# Fitting an antibody to a charged helix and loop

How can an antibody grip a surface where opposite charges sit side by side? This site on a Pseudomonas DUF7674 family protein mixes basic, acidic and aromatic residues along a helix and the loop that follows, so a side chain attracted to one neighbor may be repelled by the next.

Target sequence: MSHSSMPRLESIPAFYEFVRSAFPDIATKANRKYFDEWGDPLPQFEYSWFHSLANALNVQMNRGVAPGNHLPLFTLISDALGDCSAEVRNCIDVSFVENLFWQVPADKAEGYWQQLPDPLKQLYLQFHRRAPA

Starting antibody Fv: VH: EVQLVQSGAEVKKPGSSVKVSCKASGGNFRRSNISWVRQAPGQGLEWMGVIFLINGRTNYAQKFQGRVTITADESTSTAYMELSSLRSEDTAVYYCARKLPDDVDVDGQIYWGQGTLVTVSS VL: NFMLTQPHSVSESPGKTVTISCTRSSGSIVEYGVQWYQQRPGSAPTTVIYDDDARPSGVPDRFSGSIDSSSNSASLTISGLKTEDEADYYCQSTDYDLKVSVFGGGTKLTVL

In silico complex, binder last:
């Protein structure tokens, strides 16, 4: 797999399409979470969709899905931080990372936290001031 | 705990309307959707429509389009279903059903009200 | 729109396992998800499976849900059958693109 084949993510819609194509199973669960709350997508829904993706992952953690199943997704999102627009960075920070681990018990969050890429850990700690309990 | 409590049974004449209420407790009211489902005597479950509480948008089954109106009042945490131009074949138990996101105190499942019998008789 | 087809009835002995199928006529069952409800006579439905395979709190782990993409179907499996499992079972799927939700016709489970 070559870094030169991954496009720079300039817009939230482009980031959204990239994640959906790469991880269709969890994206389908995020779509269901988005629809259950909002109904039909509103214009520029993609920002809020990453909140729904975080919620879908939180459910996966609560159900005991092993961290290794979702590590490739976290790695992709972390790699995007290295070369993306300011709007994509804000989406990763505020819509996705800020809502990750919401209401996940500490014993179910621990394995995910330990494997979470450092750039995402830093965003989380900058907002929450502590690791997920 | 999540609870849905519906209004009491009603007897209606053909051509009239009925409005059934569904009072929700537990969880964040706005972050859920409420569906209405009916069941005629001896029959299966039939989906009528849904309201998304965050924005008030609704979707209705084609069969009921034009006759059903689903609304909500956030201040009382209550959803309503109104069915107009009643016919005898509208005799059924009407249920509300609420989908919630997973939460520390609440499953992300579907919770059901106790049902409201509406009888349409000439 | 689409249909969900369930067997009209199934029966099995206590302690055994039963599987109730739910086949979607068009559109992908994998993409839109399936819920399963239990209903006893005179009672409101209750959820036994949501989002394909999730069990609500209080539902025994002998209830499980699964999806088979090749047959475009969902299954509710009940192991260790008990007489209290005797009820009607409904599947439901929502099509977020077509903006409709549909119930299967229901399956009467008899525990003999």
């Amino acid at each position: 797999m070559s870094h030169s084949s991954m496009p720079r993510l300039e817009s939230i819609p482009a980031f959204y399409e990239f994640v959906r194509s790469a991880f269709p199973d969890i994206a389908t669960k995020a779509n269901r979470k988005y629809f259950d709350e909002w109904g039909d997508p509103l214009p520029q829904f993609e920002y809020s969709w990453f909140h729904s993706l975080a919620n879908a992952l939180n459910v996966q953690m609560n159900r005991g899905v092993a961290p290794g199943n979702h590590l490739p997704l976290f790695t992709l999102i972390s790699d995007a931080l290295g070369d993306c627009s300011a709007e994509v960075r804000n989406c990763i920070d505020v819509s996705f990372v800020e809502n990750l681990f919401w209401q996940v018990p500490a014993d179910k969050a621990e394995g995910y936290w330990q494997q979470l890429p450092d750039p995402l850990k830093q965003l989380y700690l900058q907002f929450h001031r502590r690791a997920p309990a | 705990e999540v609870q849905l409590v519906q209004s009491g049974a009603e007897v209606k004449k053909p051509g009239s309307s009925v409005k059934v209420s569904c009072k929700a407790s537990g969880g964040n009211f706005r972050r859920s959707n409420i569906s209405w489902v009916r069941q005629a005597p001896g029959q299966g479950l039939e989906w009528m429509g849904v309201i998304f509480l965050i924005n008030g948008r609704t979707n209705y089954a084609q069969k009921f389009q034009g006759r059903v109106t689903i609304t909500a009042d956030e201040s009382t945490s209550t959803a309503y279903m109104e069915l107009s131009s009643l016919r005898s074949e509208d005799t059924a138990v009407y249920y509300c059903a609420r989908k919630l996101p997973d939460d520390v105190d609440v499953d992300g499942q579907i919770y059901w009200g106790q049902g409201t019998l509406v009888t349409v008789s000439s | 729109n689409f249909m969900l087809t369930q067997p009209h009835s199934v029966s099995e002995s206590p302690g055994k396992t039963v599987t109730i199928s739910c086949t979607r006529s068009s559109g992908s069952i994998v993409e839109y998800g399936v819920q399963w409800y239990q209903q006893r006579p005179g009672s409101a439905p209750t959820t036994v499976i949501y989002d394909d395979d999730a069990r609500p709190s209080g539902v025994p782990d002998r209830f499980s849900g699964s999806i088979d993409s090749s047959s475009n179907s969902a299954s509710l499996t009940i192991s260790g059958l008990k007489t209290e499992d005797e009820a009607d079972y409904y599947c439901q799927s929502t099509d977020y693109d077509l903006k409709v939700s549909v119930f299967g016709g229901g399956t009467k489970l008899t525990v003999l």

All structures and binding effects here are computed, not measured. Antibody residues are marked heavy or light, and unmarked residues belong to the target. Numbering runs sequentially along each chain.

## Light D51E

What happens when an acid in CDR-L2 grows by one carbon?

Result: The edit is predicted to improve binding and joins the baseline. Light D51 formed a salt bridge with R63, whereas the glutamate pairs with K33. Heavy D102 loses K33 and V59, but heavy K99 gains a salt bridge with D36, and heavy P101 engages K33 and D36. The benefit may come from this wider rearrangement.

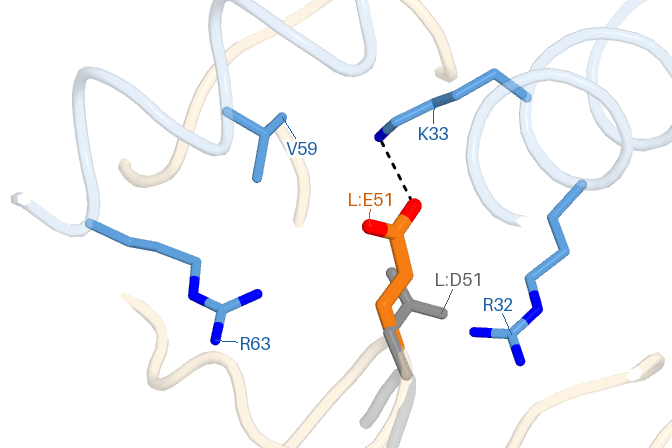
Light D51E near R32, K33, V59 and R63, with the old side chain gray, the new one orange and target residues blue. The close-ups each come from a single predicted structure, whose polar contacts are dashed; the text counts only contacts that most of the models share.

## Light V30A

How does the design respond to a smaller side chain in CDR-L1?

Result: Alanine is predicted to impair binding. Both residues hydrogen-bond to R32 through their backbone, so the local contact does not explain the decline. Elsewhere, heavy P101 loses its backbone hydrogen bond to K33, which may contribute.

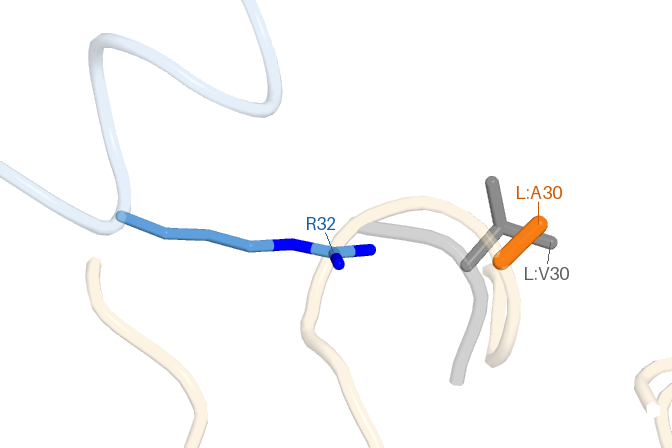
Light V30A beside R32.

## Heavy F52Y

What does adding a hydroxyl to this CDR-H2 ring do?

Result: Predicted binding improves, and tyrosine is carried forward. The ring still lies against D36, W38 and G39, though no longer F35. Heavy I54 gains contact with E37, light E51 switches from K33 to R32, and light D53 loses a salt bridge with R63. A more polar ring may suit this helix end, although no new hydrogen bond appears.

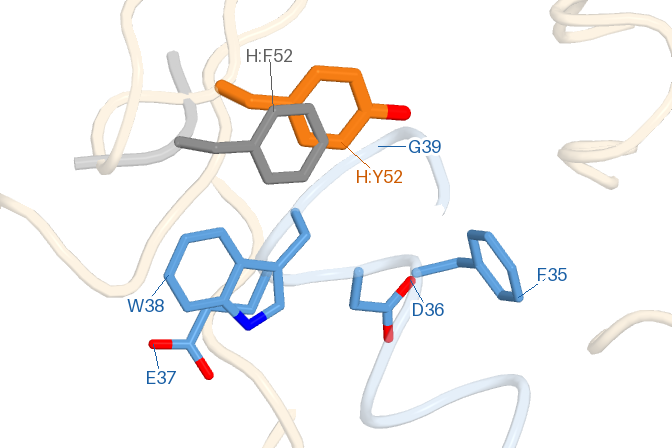
Heavy F52Y with the stretch from F35 to G39.

## Heavy R57L

Can a hydrophobic side chain stand in for arginine in CDR-H2?

Result: The swap is predicted to impair binding. Leucine rests against G39 and D40 but cannot form arginine's salt bridge with D40. Nonpolar contact seems a poor exchange for that charge pair.

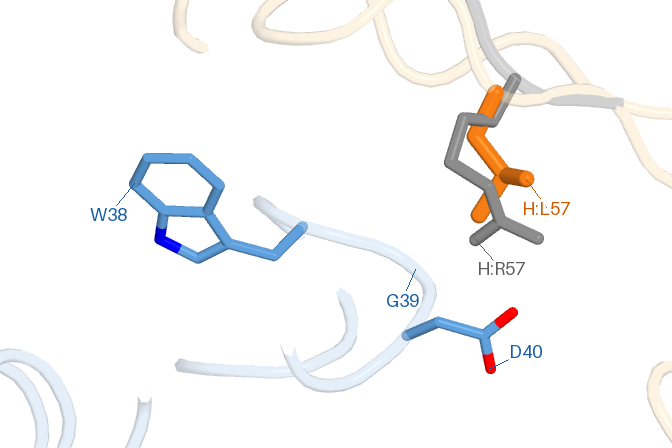
Heavy R57L near W38, G39 and D40.

## Light Y96S

What if this CDR-L3 residue keeps a hydroxyl but has no ring?

Result: Serine is predicted to impair binding severely. Tyrosine touched N31 and F35, while serine reaches only F35. Heavy I54 also loses E37, heavy V104 loses Q103, and the CDR-L2 salt bridges rearrange. The ring probably supplies packing surface and helps seat both chains.

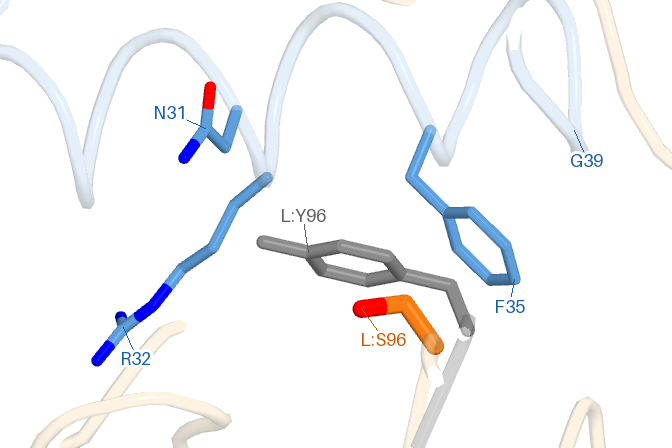
Light Y96S with N31, R32, F35 and G39.

## Heavy N55F

How does an aromatic ring compare with a small amide in CDR-H2?

Result: In the model, the ring impairs binding. Asparagine hydrogen-bonded to the backbone of W38. Phenylalanine instead presses against W38 and L42, while heavy I54 and heavy P101 lose E37. The exposed backbone apparently prefers a polar partner.

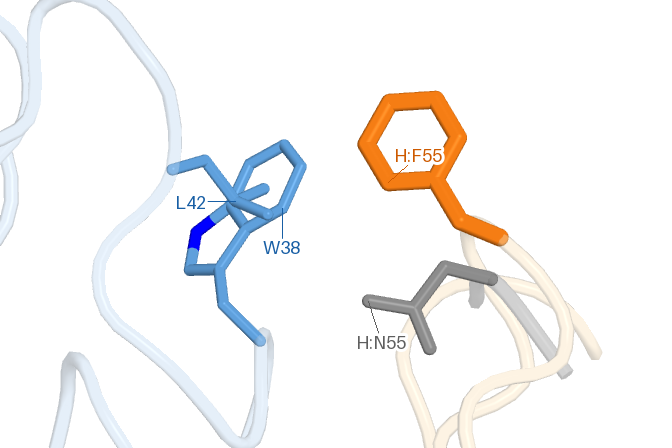
Heavy N55F beside W38 and L42.

## Light E51R

What follows from reversing the charge at this CDR-L2 position?

Result: The reversal is predicted to impair binding, so glutamate stays. Glutamate paired with R32 despite lying near the acidic D36. Arginine gives up that bridge and approaches the positive R63. These costs plausibly outweigh a new hydrogen bond from heavy N59 to D40.

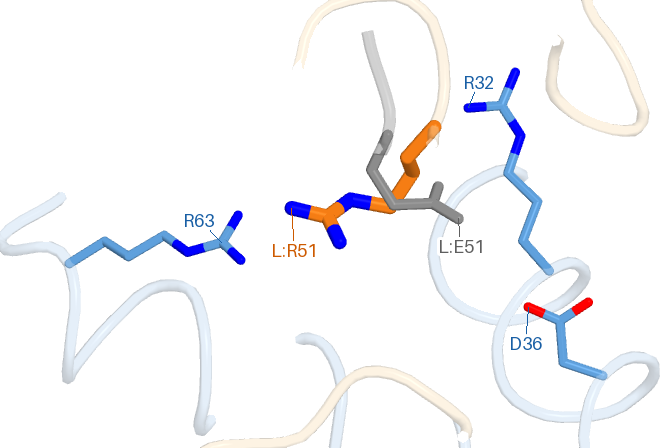
Light E51R among R32, D36 and R63.

## Heavy P101T

What happens when threonine replaces proline in CDR-H3?

Result: Binding is predicted to improve, and the edit enters the baseline. Proline touched E37, whereas threonine touches both D36 and E37. Heavy D107 also gains a salt bridge with K33. Removing proline's backbone constraint may let the loop settle against the helix.

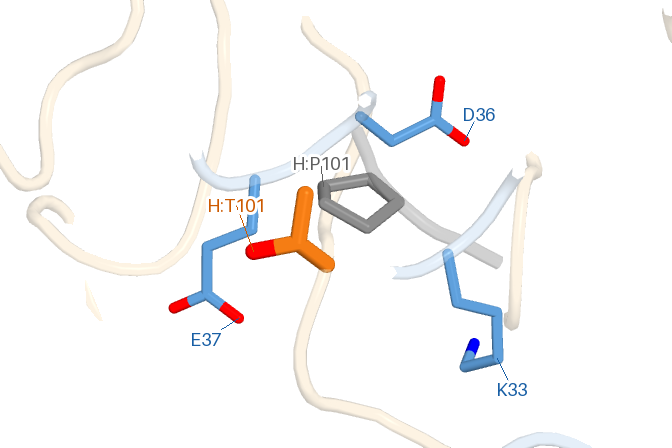
Heavy P101T near K33, D36 and E37.

## Light K99R

Does the choice of basic side chain matter in CDR-L3?

Result: Predicted binding is essentially unchanged, and the baseline keeps lysine. Both residues form a salt bridge with D40, suggesting that either can supply the charge.

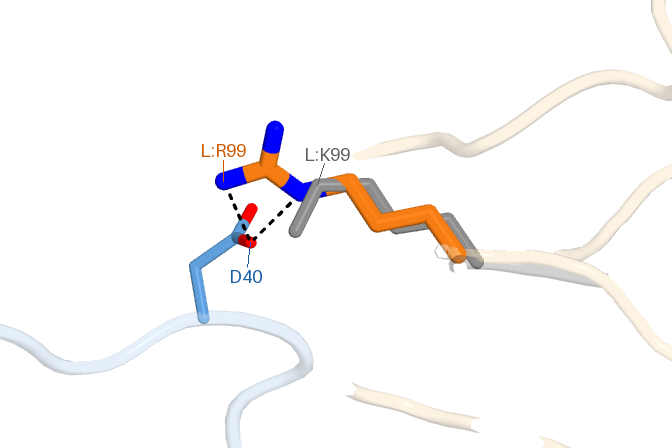
Light K99R beside D40.

## Heavy I54F

How does a flat hydrophobic side chain compare with a branched one in CDR-H2?

Result: The edit is predicted to leave binding about the same, so isoleucine remains. Both contact E37 and W38. Heavy N55 adds packing with W38 and heavy T101 adds a hydrogen bond to E37, but heavy R57 loses its packing with D40. These shifts may cancel.

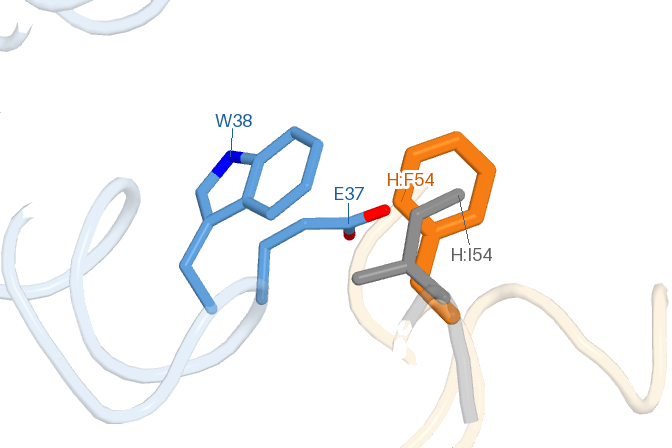
Heavy I54F with E37 and W38.

## Heavy Y52L

What does an aliphatic residue do in place of this CDR-H2 tyrosine?

Result: Leucine is predicted to impair binding greatly. Of tyrosine's partners D36, W38 and G39, it retains only W38. The salt bridges from heavy D107 to K33 and light E51 to R32 also disappear. Hydrophobicity alone seems unable to replace a broad, flat ring.

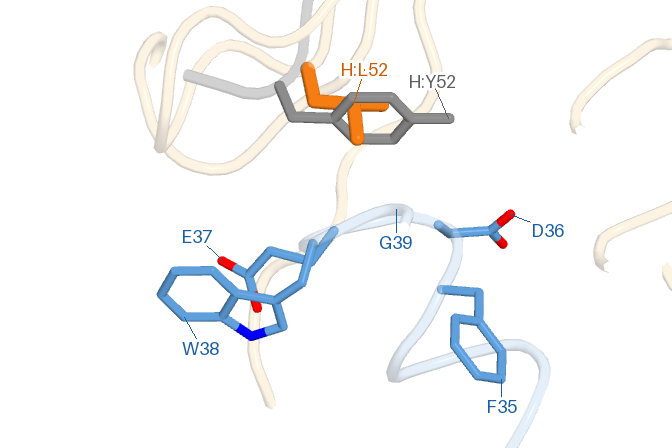
Heavy Y52L alongside F35 through G39.

## Heavy Y52K

And what about a flexible, positive side chain at the same position?

Result: Modelled binding is sharply impaired, and tyrosine stays. Lysine touches D36 and W38 but misses G39 and forms no salt bridge with the nearby acids. Heavy R31 loses packing with E37, as does light Y96 with N31. Again, the ring's shape appears to matter.

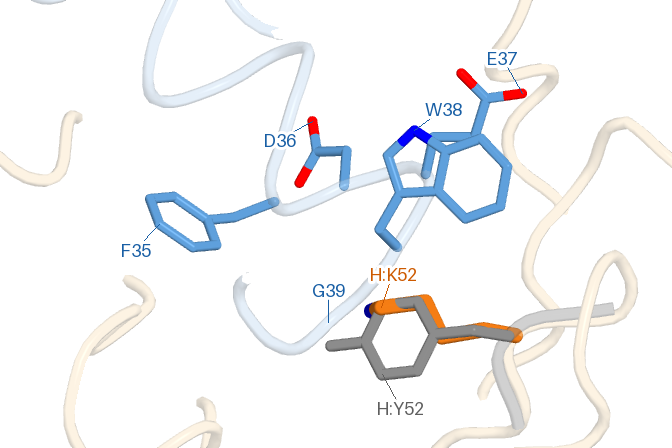
Heavy Y52K alongside F35 through G39.

## Light E31H

What changes when histidine replaces an acid in CDR-L1?

Result: Binding is predicted to hold about steady, and the edit is not kept. Either residue hydrogen-bonds to R32 through its own backbone, which may explain why the side chain makes little difference.

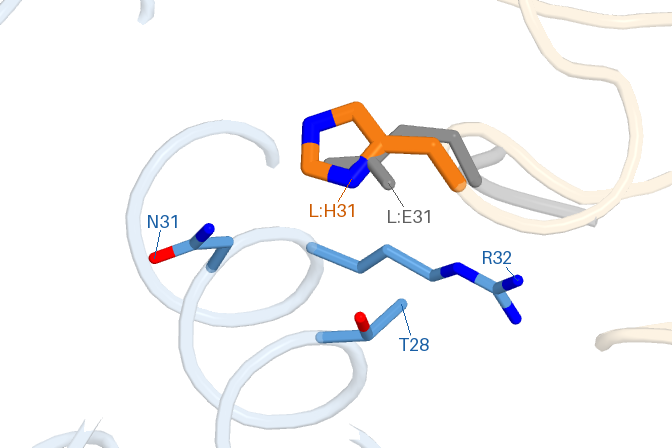
Light E31H near T28, N31 and R32.

## Heavy R57E

How does CDR-H2 fare with an acid in place of arginine?

Result: Glutamate is predicted to impair binding. Arginine lay against D40 and formed a salt bridge with it, while glutamate puts two negative charges close together. Along with the leucine trial, this points to a preference for positive charge here.

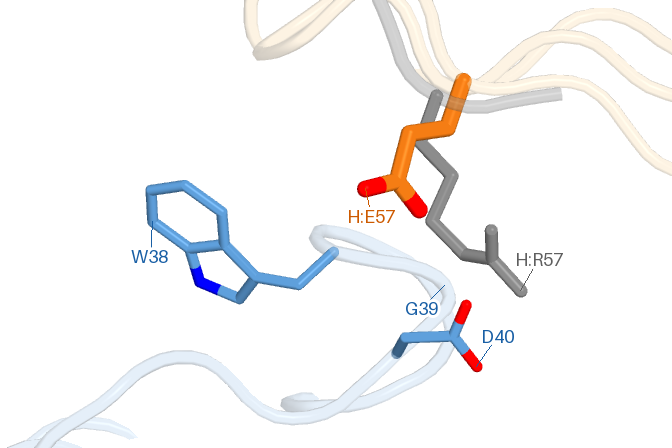
Heavy R57E with W38, G39 and D40.

## Heavy D102S

What is the effect of neutralizing this CDR-H3 acid?

Result: The model predicts little change in binding, and aspartate is retained. In the baseline it only grazes W102 and Q103, and serine just brushes Q103. The position now appears peripheral.

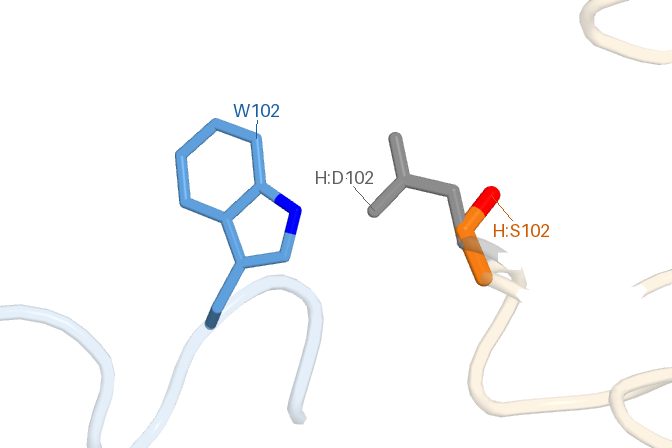
Heavy D102S beside W102.

## Light D51E with heavy F52Y/P101T

The best design carries these three edits and is predicted to bind far better than the start, with a confidently modelled interface.

Final sequence: VH: EVQLVQSGAEVKKPGSSVKVSCKASGGNFRRSNISWVRQAPGQGLEWMGVIYLINGRTNYAQKFQGRVTITADESTSTAYMELSSLRSEDTAVYYCARKLTDDVDVDGQIYWGQGTLVTVSS VL: NFMLTQPHSVSESPGKTVTISCTRSSGSIVEYGVQWYQQRPGSAPTTVIYEDDARPSGVPDRFSGSIDSSSNSASLTISGLKTEDEADYYCQSTDYDLKVSVFGGGTKLTVL

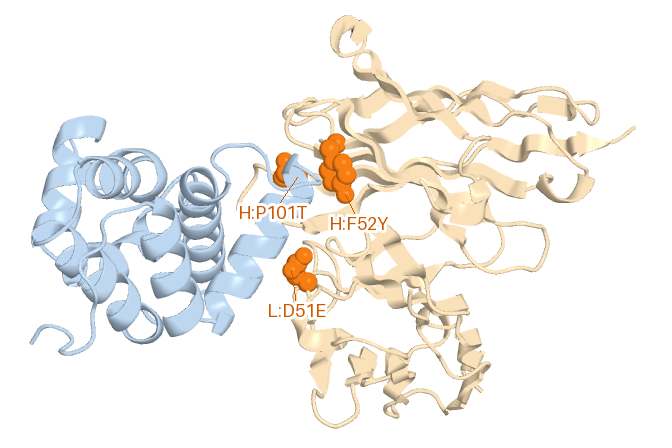
The final complex, with the target pale blue, the antibody pale orange, and light D51E and heavy F52Y/P101T as orange spheres.

## What this target wants

The predictions favor aromatic rings at heavy 52, covering D36, W38 and G39, and at light 96, covering N31, R32 and F35. Tyrosine is the best residue tried at both, and removing either ring causes the largest predicted losses.

Around these rings, they favor locally matched charges: arginine at heavy 57 and lysine or arginine at light 99 facing D40, and glutamate at light 51 facing R32. Untested salt bridges follow the same pattern, joining heavy R31 to E37, heavy K99 to D36, heavy D107 to K33 and light D52 to R32. The model also prefers asparagine at heavy 55 for the W38 backbone, threonine over proline at heavy 101, and valine over alanine at light 30. Heavy 54, heavy 102 and light 31 each tolerate the one alternative tried.

The changes to avoid, on these predictions, are replacing the rings with nonaromatic side chains, reversing a paired charge, and trading a salt bridge or hydrogen bond for hydrophobic contact alone.